Binder design against the bacterial PTS lactose/cellobiose-specific IIA subunit

The target is the lactose/cellobiose-specific IIA subunit of a bacterial phosphotransferase system (PTS).

Target sequence: MDIEMIVMKLVVCGGNARSSAIEALRSAKNGDFKHADERMEDAEKTIQEAHEVQTEMIQNELNGEKVEVGLLMVHAQDHLMNAMTVMDLCKEMIDILKKNNSR

Starting minibinder sequence: STPGERMIALLLELFQRVLEKKAPRMSAKGLEKLISIGEQLVQFAKNHGTPEQVRQAKGLLAEAQELYRQHRAAAQ

All structures and effects on binding here are a prediction model's estimates, presumably reasonable but never measured.

1. What does L34E/Q40D do to the starting binder, our first parent? Result: predicted affinity decreases sharply. In the parent's helix 2, L34 grazes target M5 and M8, while Q40 hydrogen-bonds to target K9 and E49. The mutant cannot be placed reliably on the target. A charge beside the methionines or an acid near E49 could be responsible, but the paired swaps leave this open.

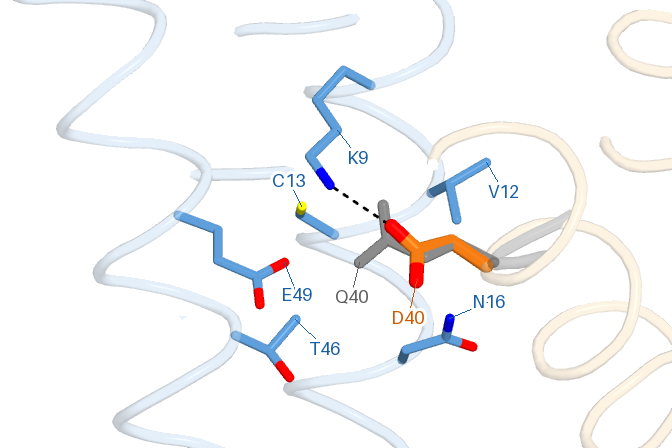
Q40D near target K9, V12, N16 and E49, with the old side chain gray, the new one orange and target residues blue. Here and below, any dashes link polar atoms that lie close in one sampled model; some don't hold up in repeat predictions, and the text doesn't count them.

2. How does L14N/Q40N fare? Result: computed binding is about the same, and the parent stays. In helix 1, binder N14 still meets target M8 but lets go of target E4. Binder N40 keeps its contact with target V12 and a backbone hydrogen bond with target N16. It loses the bonds to target K9 and E49, which appear dispensable in this pairing.

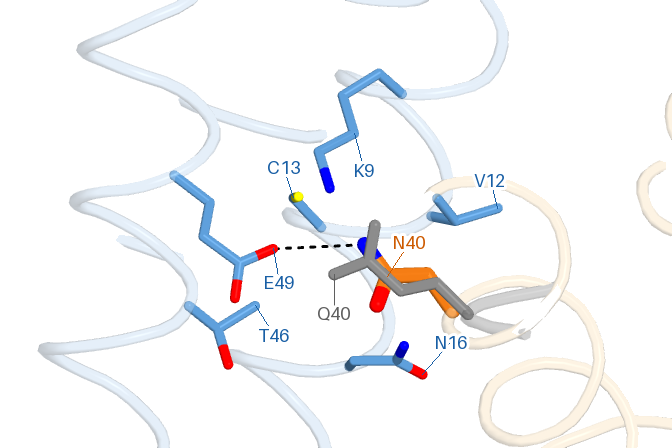
Q40N beside target K9, V12, N16 and E49.

3. What happens with L14I/Q16R? Result: predicted affinity hardly moves, so neither swap is kept. Isoleucine rests against target E4 and M8 just as leucine does, a like-for-like hydrophobic exchange. Binder position 16, also in helix 1, makes no lasting target contact as either glutamine or arginine.

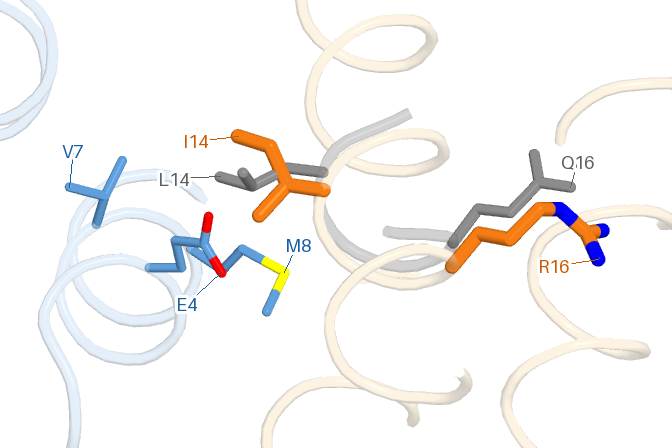
L14I/Q16R, shown with target E4, V7 and M8.

4. What about I37Q? Result: this mutant is predicted to bind far worse. The parent's I37, in helix 2, nestles against target M5, M8 and K9, and with glutamine there is no dependable model of the complex. A polar amide is probably a poor partner for the greasy methionine side chains.

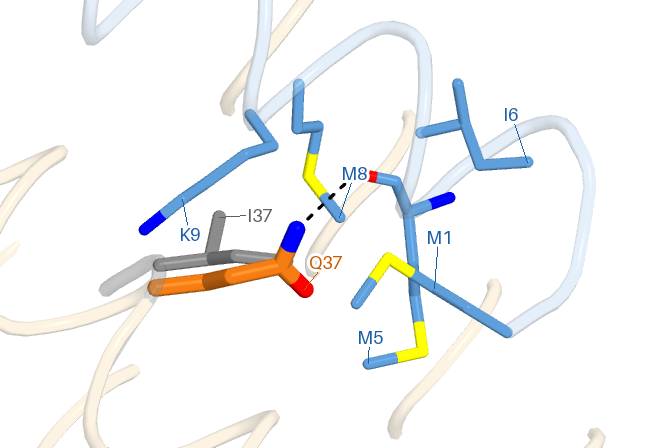
I37Q among target M5, M8 and K9.

5. Does Q40L change anything? Result: computed binding goes down. Leucine touches target K9 and V12 and keeps the backbone bond with target N16, but its side chain cannot hydrogen-bond to K9 or E49. Binder F44 also slips off target V11. Since asparagine loses the same bonds in mutant 2 without evident cost, the trouble may be a hydrophobic group beside charged residues.

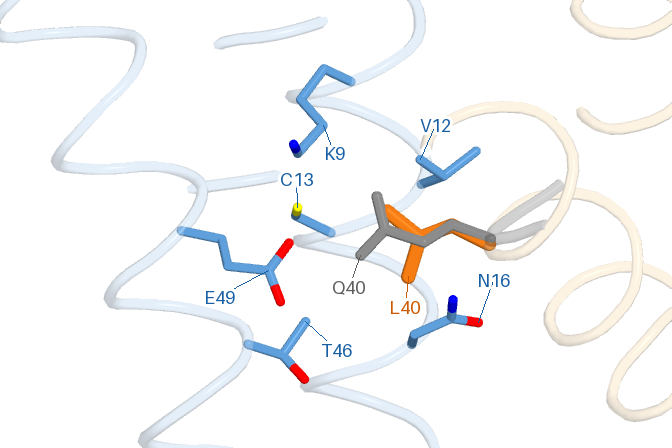
Q40L next to target K9, V12, N16 and E49.

6. What is the effect of K22F? Result: predicted affinity decreases. Binder K22, late in helix 1, forms salt bridges with target D2 and E4, whereas phenylalanine only brushes them. This acidic corner seems to favor a positive charge over an aromatic ring.

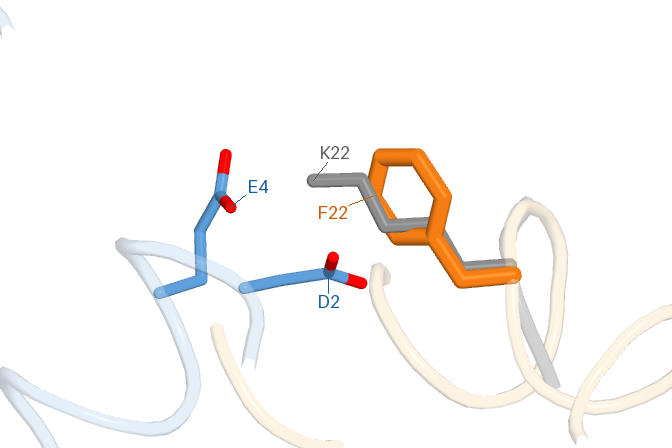
K22F with target D2 and E4.

7. How does L41F compare with the parent? Result: it is predicted to bind about as well, and is not kept. Either hydrophobic side chain at this helix 2 position leans on target V12. Elsewhere, binder L10 gains contact with target L72 and binder N47 loses its hydrogen bond to target N16, changes that may offset each other.

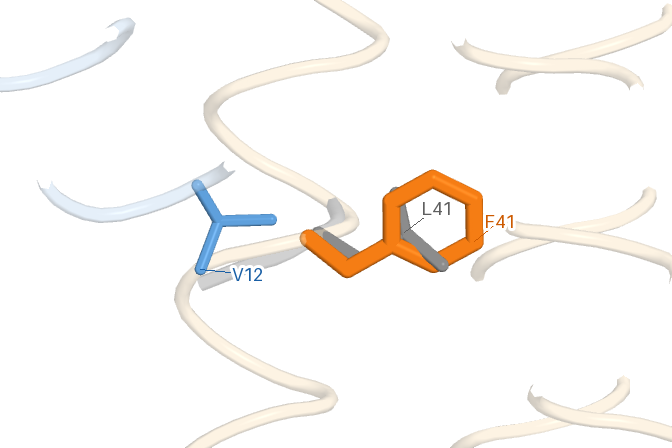
L41F beside target V12.

8. What comes of L14P/L34A? Result: computed binding goes down steeply. The parent's L14 lies against target E4 and M8, and its L34 skims target M5 and M8, but the mutant's placement is uncertain. Proline may disrupt helix 1, and alanine removes hydrophobic bulk from helix 2. Neither swap can be singled out.

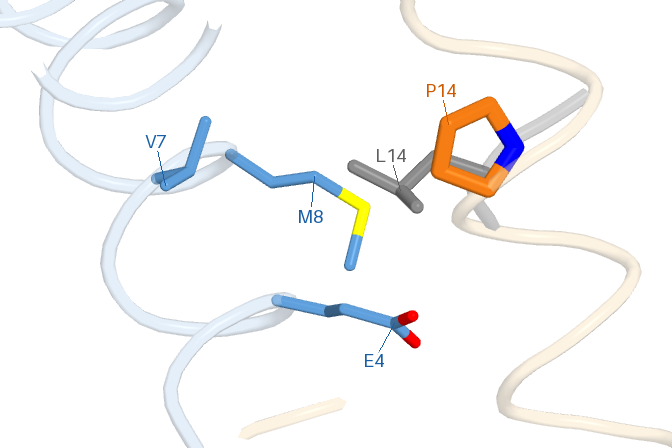
L14P near target E4, V7 and M8.

9. Where does L11V/Q40I lead? Result: the mutant is predicted to bind worse. Valine in helix 1 keeps leucine's contacts with target M8 and V11 and adds V12. Isoleucine sits against target V12 and N16 but gives up the bonds to K9 and E49, while other contacts, including binder M7 with target H75, disappear. The outcome echoes Q40L, although the valine may share the blame.

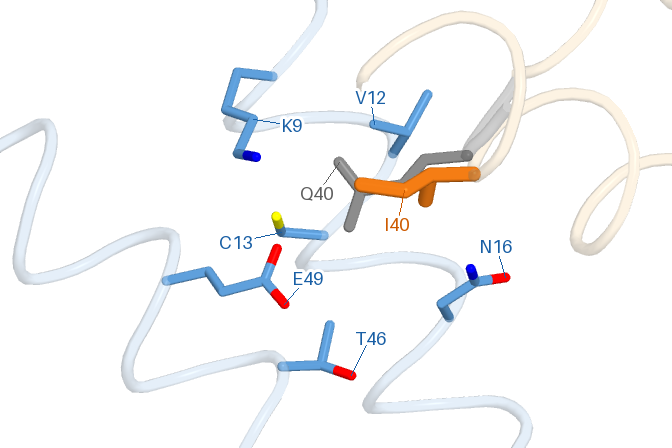
Q40I alongside target K9, V12, N16 and E49.

10. What does A73E do? Result: predicted affinity is essentially unchanged, and the parent stays. Neither residue at this helix 3 position engages the target steadily, which likely explains the indifference. Binder F44 loses touch with target V11 at no apparent cost.

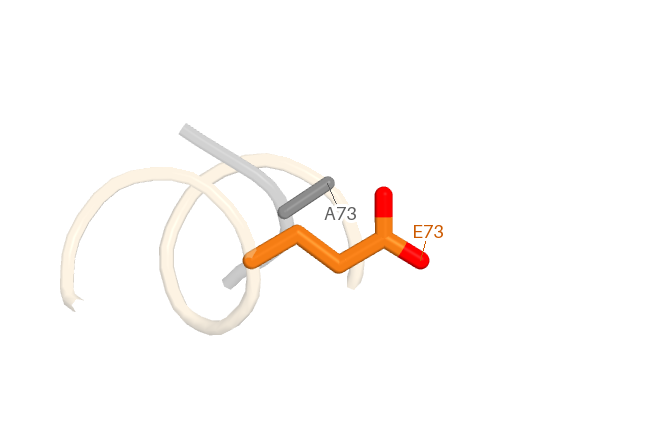
A73E, with no target residue close enough to draw.

11. How does the binder respond to F44T? Result: computed binding holds about level, so F44 remains in helix 2. Threonine gives up the ring's contacts with target V11 and G15, keeps V12, and adds a hydrogen bond to N16 alongside the backbone one. Binder H48 also gains a bond to the backbone of target G15. These polar contacts may make up for the lost packing.

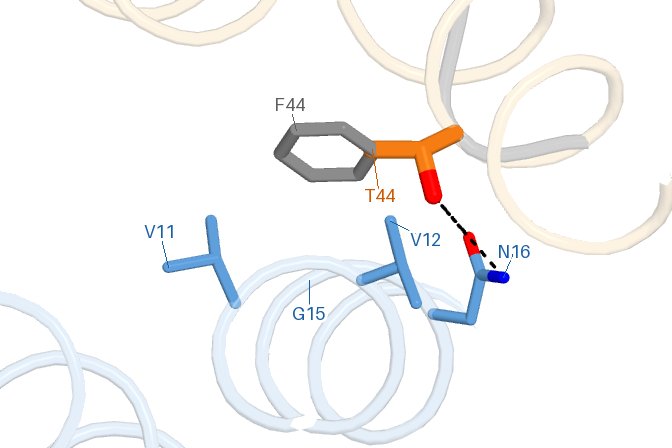
F44T with target V11, V12, G15 and N16.

12. What follows from L11Y/K33G? Result: there is a large decrease in predicted affinity. In the parent, L11 fits against target M8 and V11, and K33 touches target M1. The mutant yields no trustworthy bound arrangement. Tyrosine may be too bulky for leucine's place, glycine may loosen helix 2, or both.

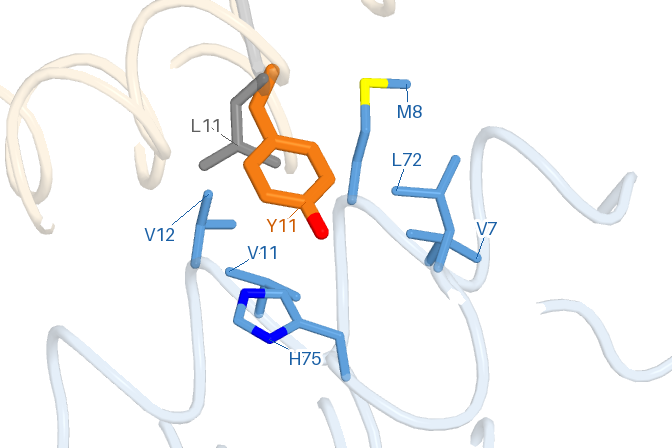
L11Y amid target M8, V11, L72 and H75.

13. How does L14W fare? Result: computed binding goes down. Tryptophan keeps leucine's contact with target M8, leaves target E4 and reaches target V7 and L72. The contacts do not explain the decline, since asparagine also leaves E4 in mutant 2, though the large ring may fit awkwardly.

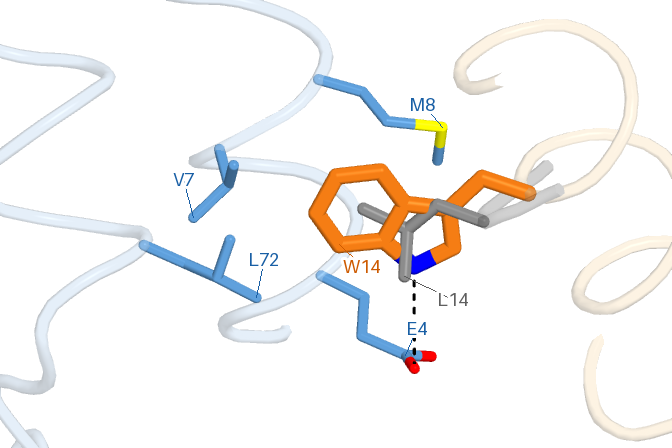
L14W near target E4, V7, M8 and L72.

14. What happens with H48D? Result: predicted affinity increases greatly, and this mutant becomes the parent. Histidine, at the end of helix 2, makes only glancing contact with target G15, R18 and S19, and aspartate merely skims G15 and S19. Elsewhere, binder L11 gains target V12 and binder V18 gains target M8, while binder F44 loses target V11 and binder N47 its bond to target N16. These shifts hardly explain so large a gain. Longer-range attraction to target R18 is plausible, but no salt bridge appears.

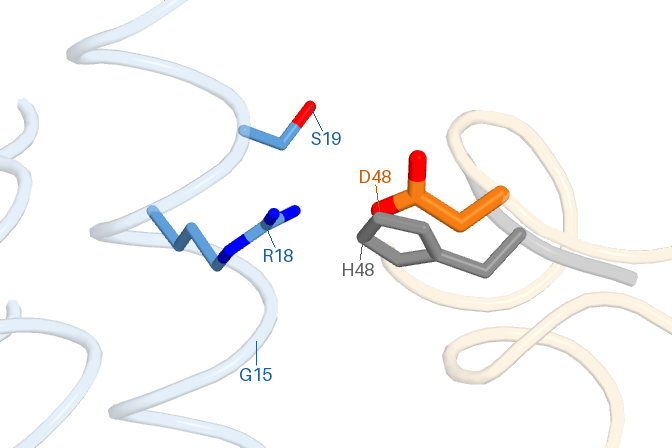
H48D beside target G15, R18 and S19.

15. What does K22S/Q40D do to this parent? Result: the mutant is predicted to bind worse. Serine forfeits the salt bridges to target D2 and E4, much as K22F does. Binder D40 forms a salt bridge with target K9 but brings its negative charge close to target E49, where glutamine bonds to both. Either swap could account for the loss.

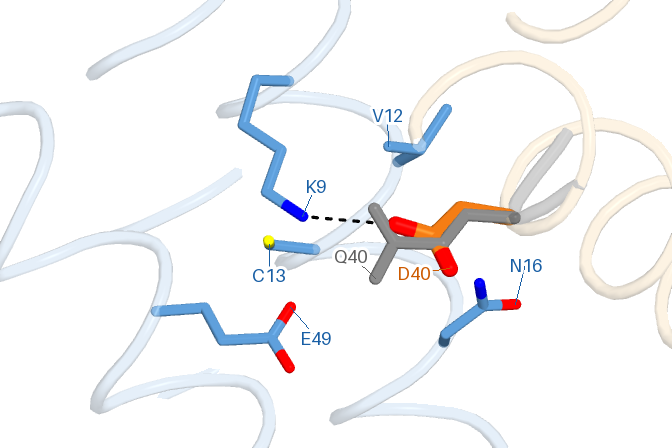
Q40D shown with target K9, V12, N16 and E49.

16. What about G4E/M7D? Result: computed binding goes up, and both helix 1 swaps join H48D in the parent. Where glycine has no steady contact, binder E4 forms a salt bridge with target R18. Binder M7 simply rests against target V11, H75 and H79, whereas D7 hydrogen-bonds to both histidines and still touches V11. Binder L41 loses target V12. Acids seem to suit this arginine and histidine patch, though neither swap is tested alone.

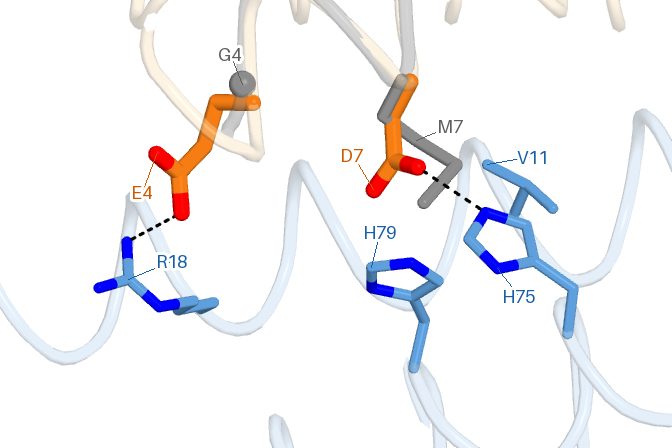
G4E/M7D with target V11, R18, H75 and H79.

17. Does L14I/P24S make a difference? Result: predicted affinity stays about the same, and the parent is retained. Binder L14 now touches just target M8. Isoleucine adds target E4, while binder R17 loses its salt bridge to that residue, perhaps an even trade. Neither proline nor serine at binder position 24, at the end of helix 1, holds a target contact.

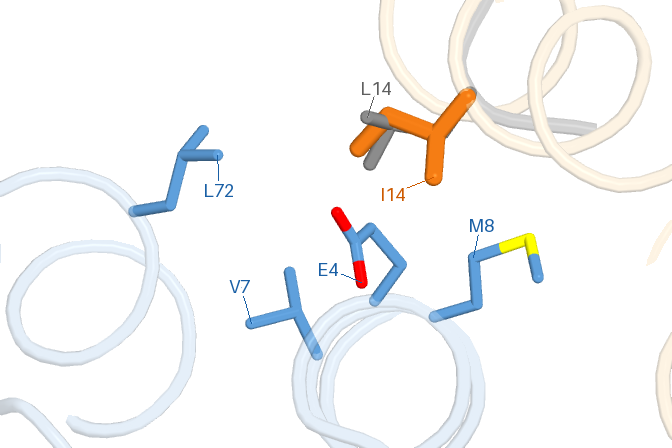
L14I next to target E4, V7, M8 and L72.

18. What is the effect of L11W/N47H? Result: the pair is predicted to bind much worse. Tryptophan leaves target M8 and V12 for V7, L72 and H75, keeping V11. In helix 2, histidine still touches target S19 but lacks asparagine's hydrogen bond to it. The salt bridges from binder E4 to target R18 and from binder R17 to target E4 also vanish. The big ring may displace helix 1, although N47H could contribute.

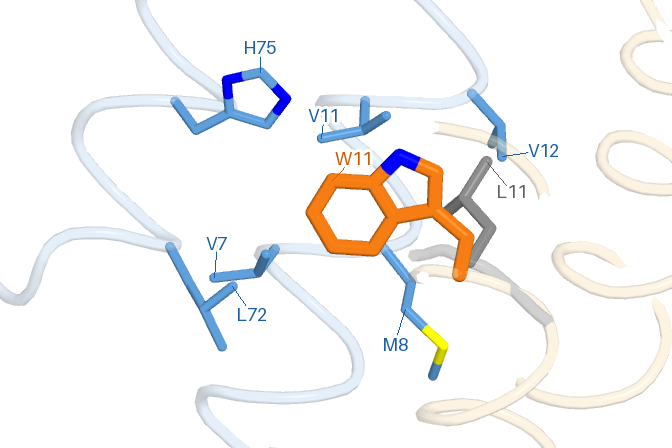
L11W among target V7, M8, V11, V12, L72 and H75.

19. How does L34W compare with the parent? Result: computed binding goes down sharply. Leucine meets target M5, and tryptophan spreads across target E4, M5 and M8. Some neighbors gain contacts too, but binder M26 loses target M5, binder I37 loses target K9, and the salt bridge from binder R17 to target E4 breaks. The extra bulk probably disturbs the surrounding fit.

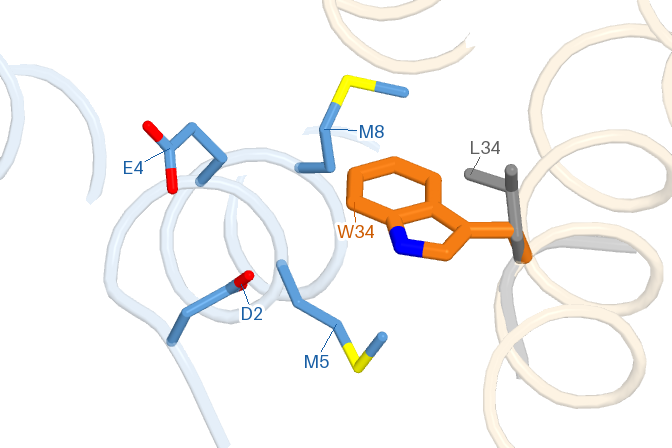
L34W near target D2, E4, M5 and M8.

The best design overall is mutant 16, which carries G4E/M7D/H48D. Its interface is modelled with confidence, and it is predicted to bind far better than the start.

Final sequence: STPEERDIALLLELFQRVLEKKAPRMSAKGLEKLISIGEQLVQFAKNDGTPEQVRQAKGLLAEAQELYRQHRAAAQ

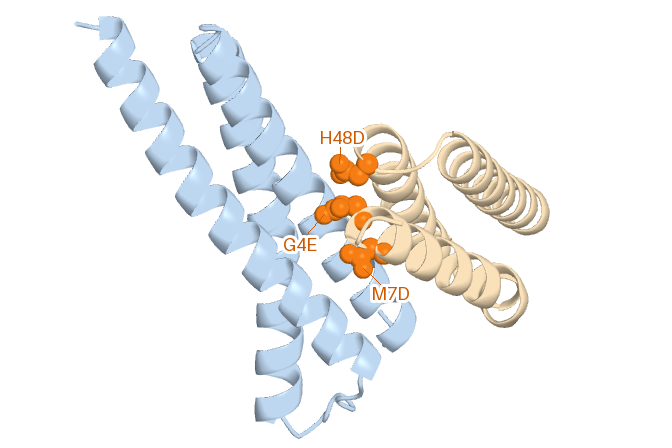
The whole final complex, with the target pale blue, the binder pale orange and the G4E/M7D/H48D side chains as orange spheres.

So what does this target want from a binder? The predictions favor a center of medium-sized hydrophobic side chains, with binder L11, L34 and I37 covering target M5, M8, V11 and V12. Around it they favor matched charges: binder K22 facing target D2 and E4, and acids at binder positions 4, 7 and 48 toward the region of target R18, H75 and H79. Aspartate at 48 brings the largest predicted gain despite little direct contact. A neutral amide does best at binder position 40, beside target K9 and E49.

Other binder positions allow some choice: 14 accepts isoleucine or asparagine in the pairs tried, 41 accepts phenylalanine, and 44 accepts threonine. The predictions argue against glutamine at 37, tryptophan at 14 or 34, a hydrophobic residue at 40, and removing the positive charge at 22. Large rings at 11, proline at 14 and acids at 34 or 40 also look unfavorable, though that evidence comes only from paired swaps.